Designing a minibinder against a DUF1828 domain

The binder covers a surface of helices and neighbouring loops on a DUF1828 domain-containing protein from Lactobacillus crispatus, where nonpolar side chains lie among polar and positively charged ones. All structures and binding outcomes here are computed, not measured.

Target: MDVYSNSDSLLINRIFDSDDRTTYEMKFLDLNKEEIRVSYVKKEKRYTDEGYTLYLLSEKRKECRLDTLSPELYGALDKIAKKYGVTLINNELMIDKDSSENNIKHYEMANLLNCILAINSLIRFTDIFAHN

Starting binder: NDIIDFIKGLIKLAEKMIKYLKKKKEKNGDDNADILILMLEKQIELLEEEEEEFEEFLKSGNTDFEDILEFIIEVGNLAYRIYQVLLLL

Backbone model:
């Protein structure tokens, strides 16, 4: 147990950096078993999933012959996002970086990551019960 | 109640994981531990909210299966988050 991992250097990898944004890849898997990506939009001072979470959810629902994103489902996703302090607008999950003196480093990224993972997990449970 | 006991067990597990991560952070100065600690602290907060909501549900005498299932799904999602972090320790 104690020797499974001694390095956290791979938890967050910067995979793209431009004048507009920096994209990070994280050691957590989405529904396609691909690493979660989060972008920091420099001008807006905002972390975002660039709409990929809801896109992936919509694609998985199509595979199960379900309606893509009903208003009821969208409302449920919005409630989840709010629990993590994340804003859902136009299928995009985002959270503004707090510039205050008391800002906790990585707070916004951690909340967005939790939110993305919670929504990804939701499909596993609700799709099973929806097809009953 | 078994669901309440399970929630309390998850909270204790997450607290032990946080303690481990804080020791590792002090030793190595590792900023990545902060992200995991913050993720776990949020899960504890939400688990405490679910525990309170379920206790109120039980006091009401409500036995609606769909409501019970919703609690199981919510707690399961929070448990899975803790498991995902555990895999990185």
């Amino acid at each position: 147990m104690d020797v499974y991992s001694n390095s956290d250097s791979l938890l967050i990898n910067r995979i793209f950096d431009s004048d507009d944004r920096t994209t990070y890849e994280m050691k957590f898997l989405d529904l396609n078993k691909e690493e979660i990506r989060v972008s920091y939009v420099k001008k807006e001072k905002r972390y975002t999933d660039e709409g990929y979470t809801l896109y992936l959810l919509s694609e998985k629902r199509k595979e199960c012959r379900l309606d893509t994103l009903s208003p009821e489902l969208y409302g449920a996703l919005d409630k989840i996002a709010k629990k993590y302090g994340v804003t859902l607008i136009n299928n995009e999950l985002m959270i503004d970086k707090d510039s205050s003196e008391n800002n906790i480093k990585h707070y916004e990224m951690a909340n967005l990551l939790n939110c993305i993972l919670a929504i990804n997990s939701l499909i596993r449970f609700t799709d099973i019960f929806a097809h009953n | 109640n078994d669901i309440i006991d399970f929630i309390k067990g998850l909270i204790k597990l997450a607290e032990k994981m946080i303690k481990y991560l804080k020791k590792k952070k002090e030793k190595n100065g590792d900023d990545n531990a902060d992200i995991l600690i913050l993720m776990l602290e949020k899960q504890i907060e939400l688990l405490e909210e679910e525990e309170e909501e379920f206790e109120e549900f039980l006091k009401s005498g409500n036995t609606d299966f769909e409501d019970i299932l919703e609690f199981i799904i919510e707690v399961g999602n929070l448990a899975y988050r803790i498991y995902q972090v555990l895999l990185l320790l």

Mutated residues belong to the binder, and the partners they touch belong to the target. Each variant is made from the running best, initially the starting binder.

Q84N shortens a helix 3 glutamine lying against the target's F28. Is binding lost? Yes, predicted binding declines sharply. Asparagine still reaches F28, though contacts shift elsewhere, so the local packing does not readily explain the drop.

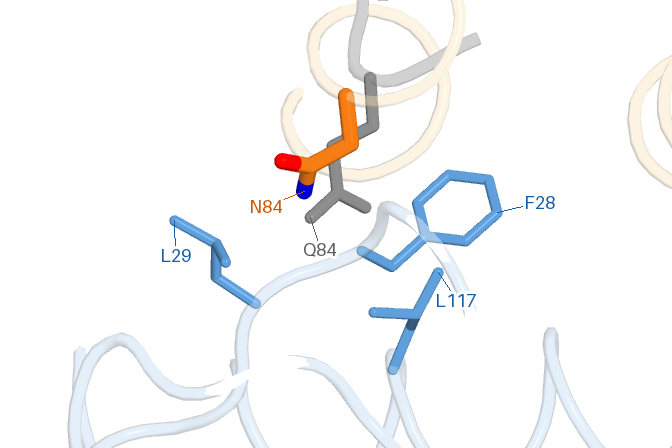
Q84N near the target's F28, L29 and L117, with the old side chain gray, the new one orange and target residues blue. Each close-up shows one of several predicted models, with close polar atoms joined by dashes; the text goes by what most predictions agree on, which may be fewer bonds.

Y80W replaces a helix 3 tyrosine that touches S121 and R124 and hydrogen-bonds to the latter. Is it favourable or unfavourable? Strongly unfavourable, by prediction. Tryptophan keeps both neighbours but loses the hydrogen bond, and its larger ring may fit poorly.

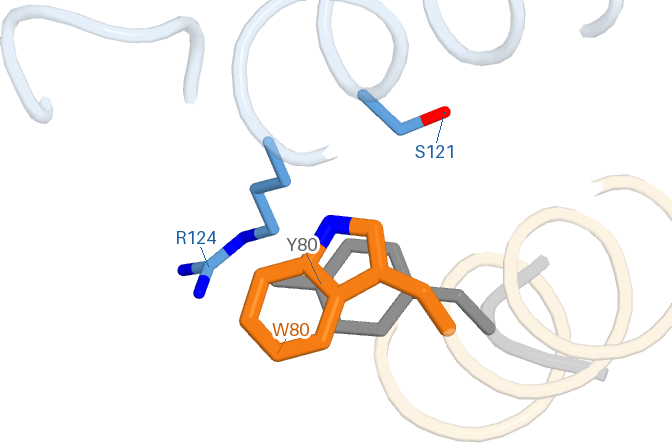
Y80W beside the target's S121 and R124.

R81Y changes a helix 3 arginine that rests on L117 and A118 and hydrogen-bonds to S121. What is the effect? Predicted binding suffers badly. Tyrosine keeps L117 and bonds to N114, but the binder's N77 loses its bond to the A118 backbone. A rigid ring may displace its neighbours.

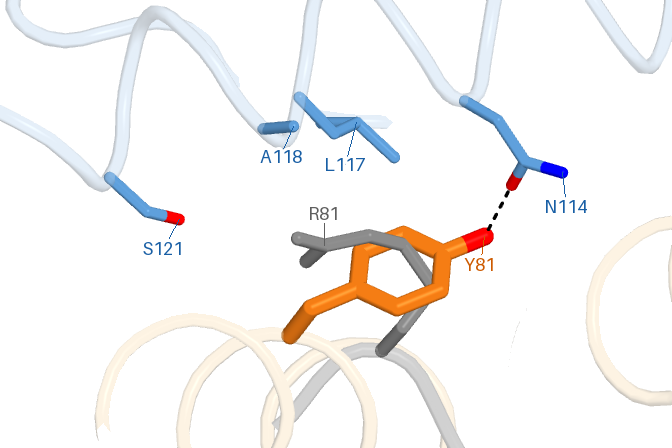
R81Y with the target's N114, L117, A118 and S121.

L36E puts an acid in place of a helix 2 leucine touching L11 and F28. Would this variant beat the running best? Probably not; it is predicted to fall far short. The binder cannot be placed reliably, plausibly because burying a charge against nonpolar side chains is costly.

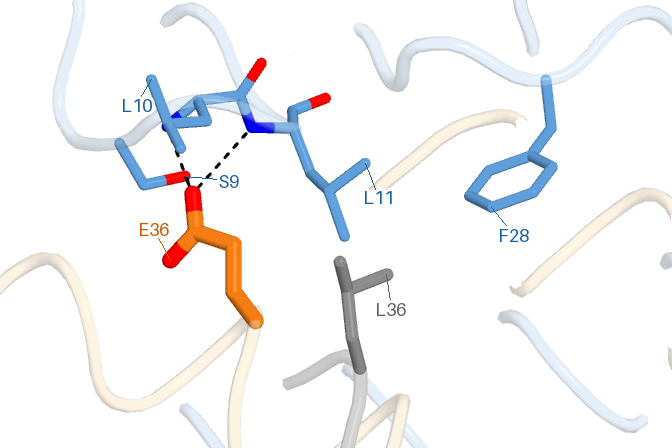
L36E near the target's L10, L11 and F28.

G76E/R81K alters a helix 3 glycine grazing F125 and the arginine over L117, A118 and S121. Does binding fall? Yes, steeply in the model. E76 finds no lasting partner, while K81 keeps L117 and A118 and bonds to the target's Y84 instead of S121. Either mutation could be responsible.

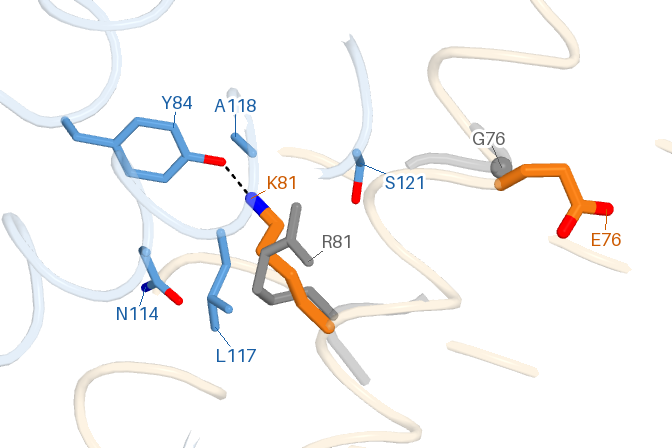
G76E/R81K with the target's Y84, L117, A118 and S121.

L46V/E74M changes a helix 2 leucine against the target's Y84 and a helix 3 glutamate salt-bridged to K83. Is the pair favourable or unfavourable? Unfavourable, the model predicts. Valine retains Y84, methionine only brushes L122, and the binder's E53 takes over the salt bridge. Shorter reach at position 46 may matter, but neither mutation is isolated.

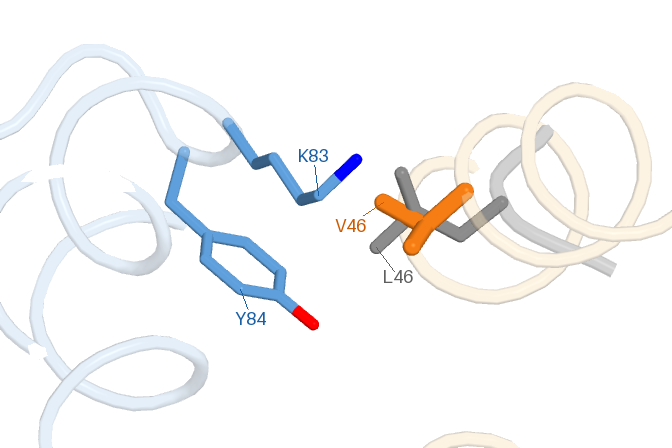
L46V beside the target's K83 and Y84.

G76L gives a side chain to the glycine that grazes F125. How does binding respond? It is predicted to improve, and this becomes the running best. Leucine reaches F129, while the binder's N77 gains contact with A118 and F125. Leucine probably covers exposed aromatic surface, and it also suits a helix better than glycine.

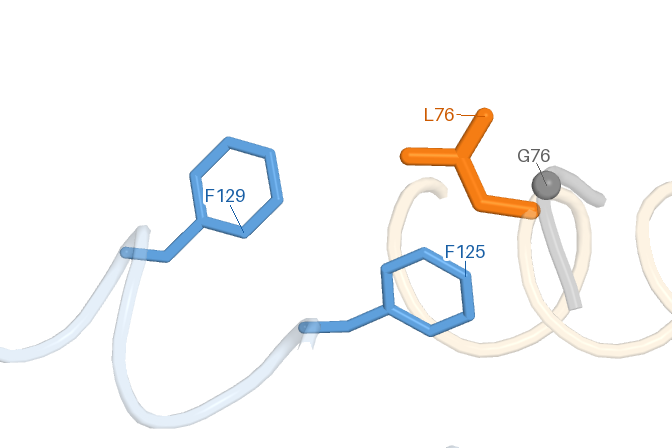
G76L beside the target's F125 and F129.

L38Y enlarges a helix 2 leucine nestled among I104, H106, Y107 and A110. If built, would it outdo the running best? Probably not; predicted binding is much weaker. Tyrosine bonds to N111 but leaves I104 and H106, and the binder's M39 loses its hold on A110 and its bond to N114. The ring seems too bulky.

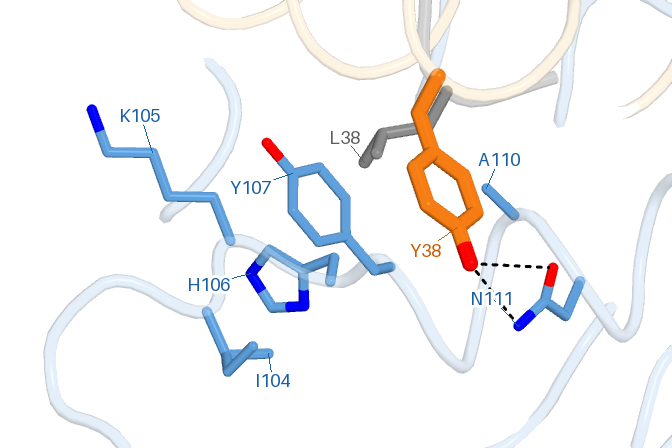
L38Y among the target's I104, H106, Y107, A110 and N111.

M39Q replaces a helix 2 methionine that touches F28, A110, L113 and N114, with a backbone hydrogen bond to N114. Is binding lost? Yes, the predicted loss is large, and no dependable binding arrangement emerges. Glutamine is similar in length, but its polar amide probably suits this largely nonpolar pocket poorly.

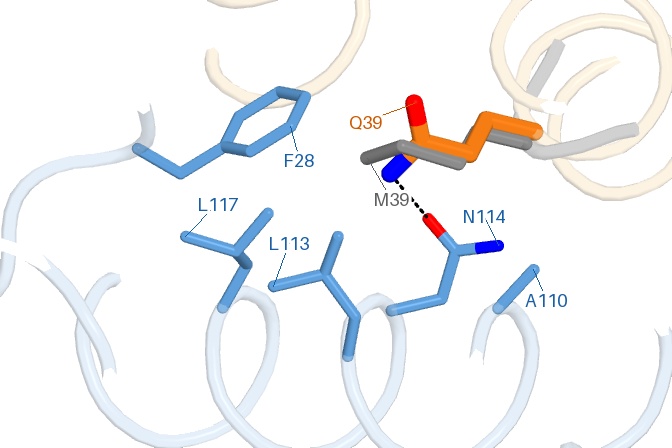
M39Q with the target's F28, A110, L113 and N114.

K23E reverses the charge of a helix 1 lysine with no persistent target contact. Does it help or harm? Neither; it looks neutral in the model and is not kept. Glutamate also stays clear of the target, which likely explains the tolerance.

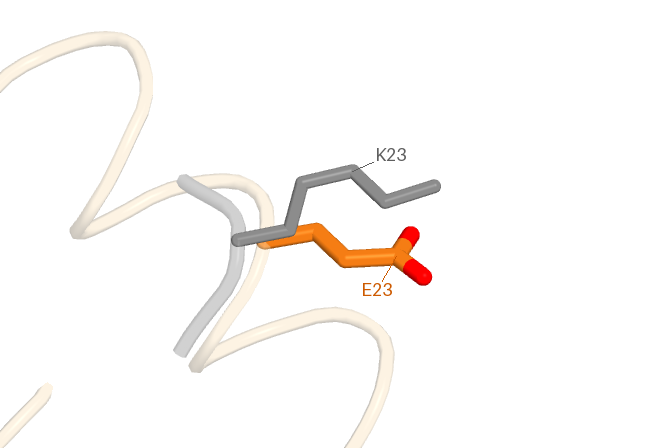
K23E, with no target residue close enough to draw.

I35P/L78K changes a helix 2 isoleucine touching L11, I12, H106, M109 and A110, and a helix 3 leucine just meeting the target's Y84. What happens to binding? It suffers heavily by prediction, leaving the binder's placement uncertain. Proline could distort the helix and lysine could disturb nonpolar packing; their shares are unknown.

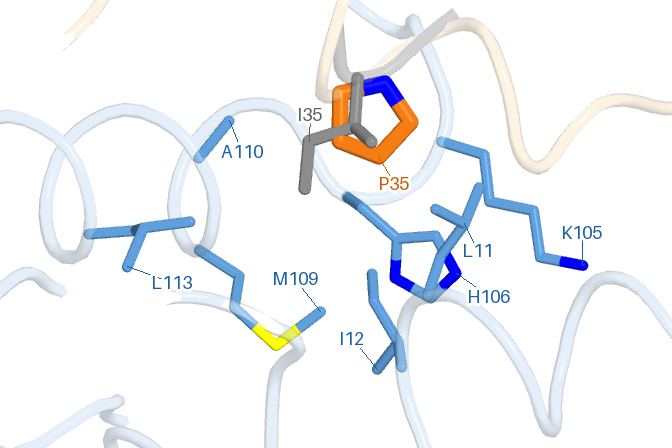
I35P among the target's L11, I12, H106, M109 and A110.

K42E/L88F alters a helix 2 lysine that bonds to the K83 backbone and leans on the target's Y84, plus a helix 3 leucine against F28. Would it beat the running best? Probably not; it is computed to be far worse, without a trustworthy bound structure. Glutamate cannot donate lysine's hydrogen bond, and phenylalanine may crowd F28, so both are suspects.

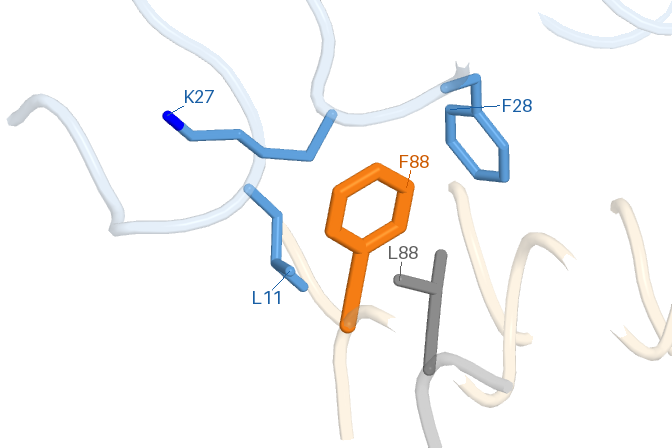
L88F near the target's L11, K27 and F28.

E74Q removes the charge from the glutamate paired with K83. Is binding lost? No, it is predicted to be preserved, though the running best stays unchanged. Glutamine only skims K83, suggesting that this salt bridge contributes little.

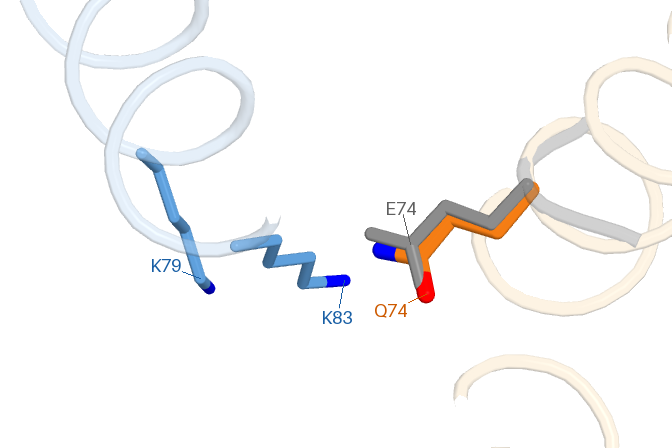
E74Q near the target's K79 and K83.

N28T/R81Q changes a helix 1 asparagine without a regular partner and the arginine touching L117, A118 and S121. Is it favourable or unfavourable? Favourable in the prediction, and both mutations join G76L in the running best. Q81 keeps L117 and A118 and bonds to the target's Y84. T28 stays off the target, but the binder's K24 and D30 now engage L10, and its N32 bonds to S9. The gain could come from either end, and the Y84 bond alone seems insufficient, since weaker variants also form it.

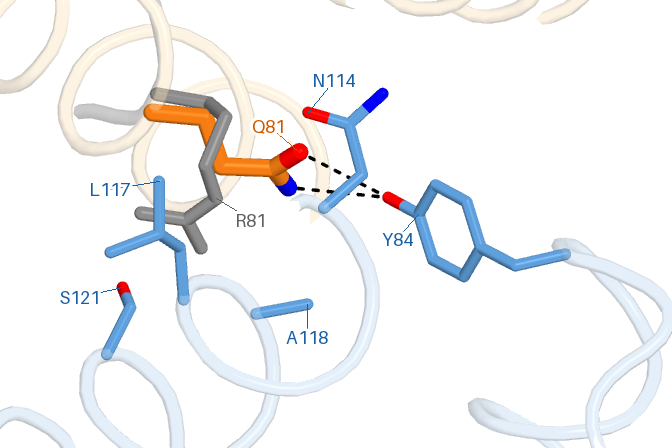
R81Q with the target's Y84, L117, A118 and S121.

L76V/Y80M shrinks the leucine now resting on F125 and replaces the tyrosine against S121. What is the effect? Predicted binding is about unaltered, and the pair is not kept. Valine loses touch with the target, while methionine meets S121 and R124. The changes may offset each other, but a ring at position 80 appears dispensable.

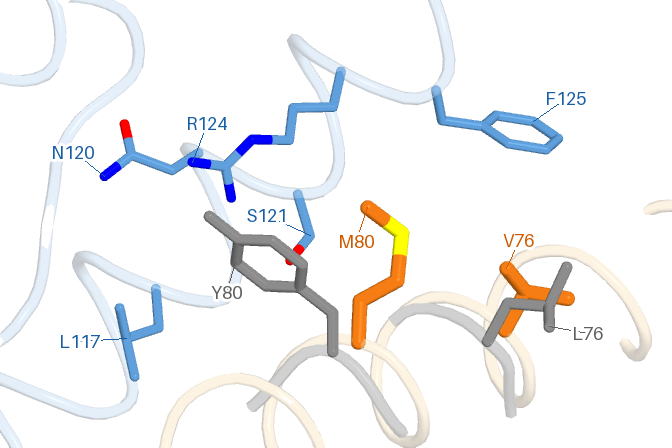
L76V/Y80M with the target's S121, R124 and F125.

N32E/Q81M changes a helix 2 asparagine that bonds to S9 and touches I12, and the glutamine over L117 and A118 that bonds to the target's Y84. Would it surpass the running best? Probably not; the model puts it far behind. E32 adds bonds to the L10 and L11 backbone, but M81 only grazes N114 and L117, and the binder's K42 loses its K83 bond. Those losses may outweigh the gains, though neither mutation is tested alone.

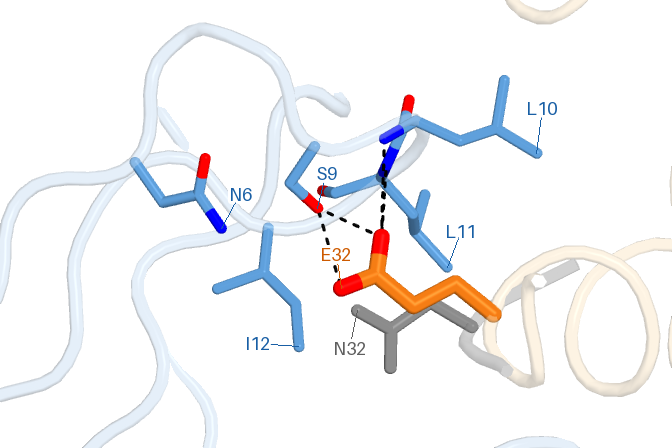
N32E beside the target's S9, L10, L11 and I12.

L36K puts a positive charge in place of the leucine now touching L10 and F28. Does binding decline? Yes, it is predicted to weaken. Lysine touches L11 instead, and the binder's K24 and D30 let go of L10. With both charges faring worse, this site appears to prefer a nonpolar side chain.

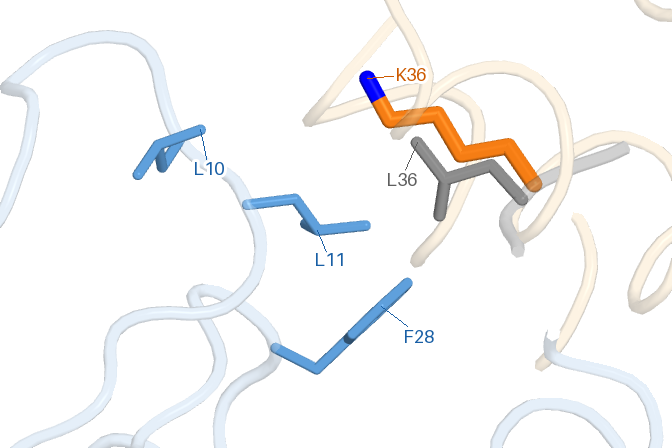
L36K near the target's L10, L11 and F28.

M39I/Q81Y replaces the methionine among F28, A110, L113 and N114, and the glutamine touching the target's Y84, L117 and A118. Is it favourable or unfavourable? Very unfavourable by prediction, with no reliable placement of the binder. Tyrosine has already fared badly at position 81, so the cost of branched isoleucine at 39 remains unclear.

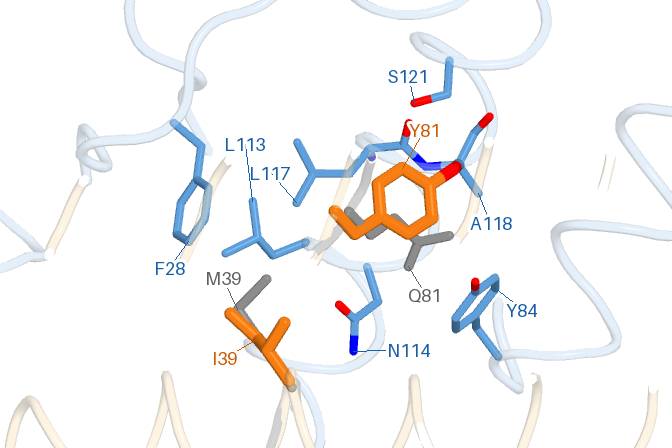
M39I/Q81Y with the target's F28, Y84, L113, N114 and L117.

The best design overall carries N28T/G76L/R81Q. It is predicted to bind far better than the start, and its interface is modelled with confidence.

Final binder: NDIIDFIKGLIKLAEKMIKYLKKKKEKTGDDNADILILMLEKQIELLEEEEEEFEEFLKSGNTDFEDILEFIIEVLNLAYQIYQVLLLL

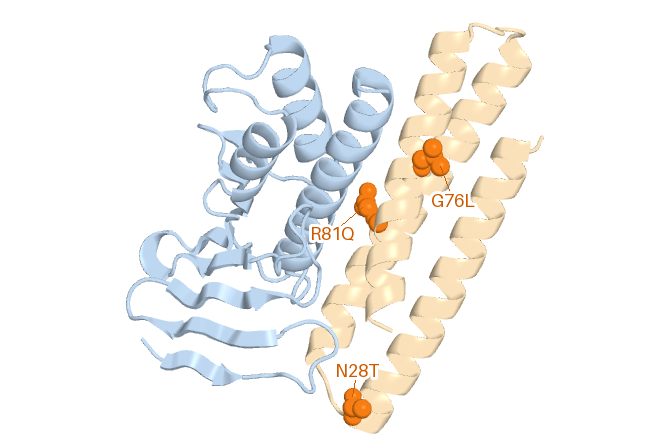
The final complex, with the target pale blue, the binder pale orange and side chains that differ from the start as orange spheres.

The predictions favour a nonpolar face on binder helix 2: leucine at 36 against the target's L10 and F28, leucine at 38 by I104 and H106, and methionine at 39 among F28, A110 and L113. On helix 3 they favour leucine over glycine at 76, near the target's F125 and F129, and glutamine over asparagine at 84, beside F28. Glutamine at 81 suits the target's Y84, L117 and A118, though its benefit is seen only together with N28T. The binder's I35, K42, L46 and L88 look worth keeping, on the weaker evidence of paired mutations.

The predictions argue against charge at binder position 36, a polar amide at 39, tyrosine at 38 or 81, and tryptophan at 80. They leave room for change at 23 and 74, and suggest that an added hydrogen bond seldom makes up for disturbed packing.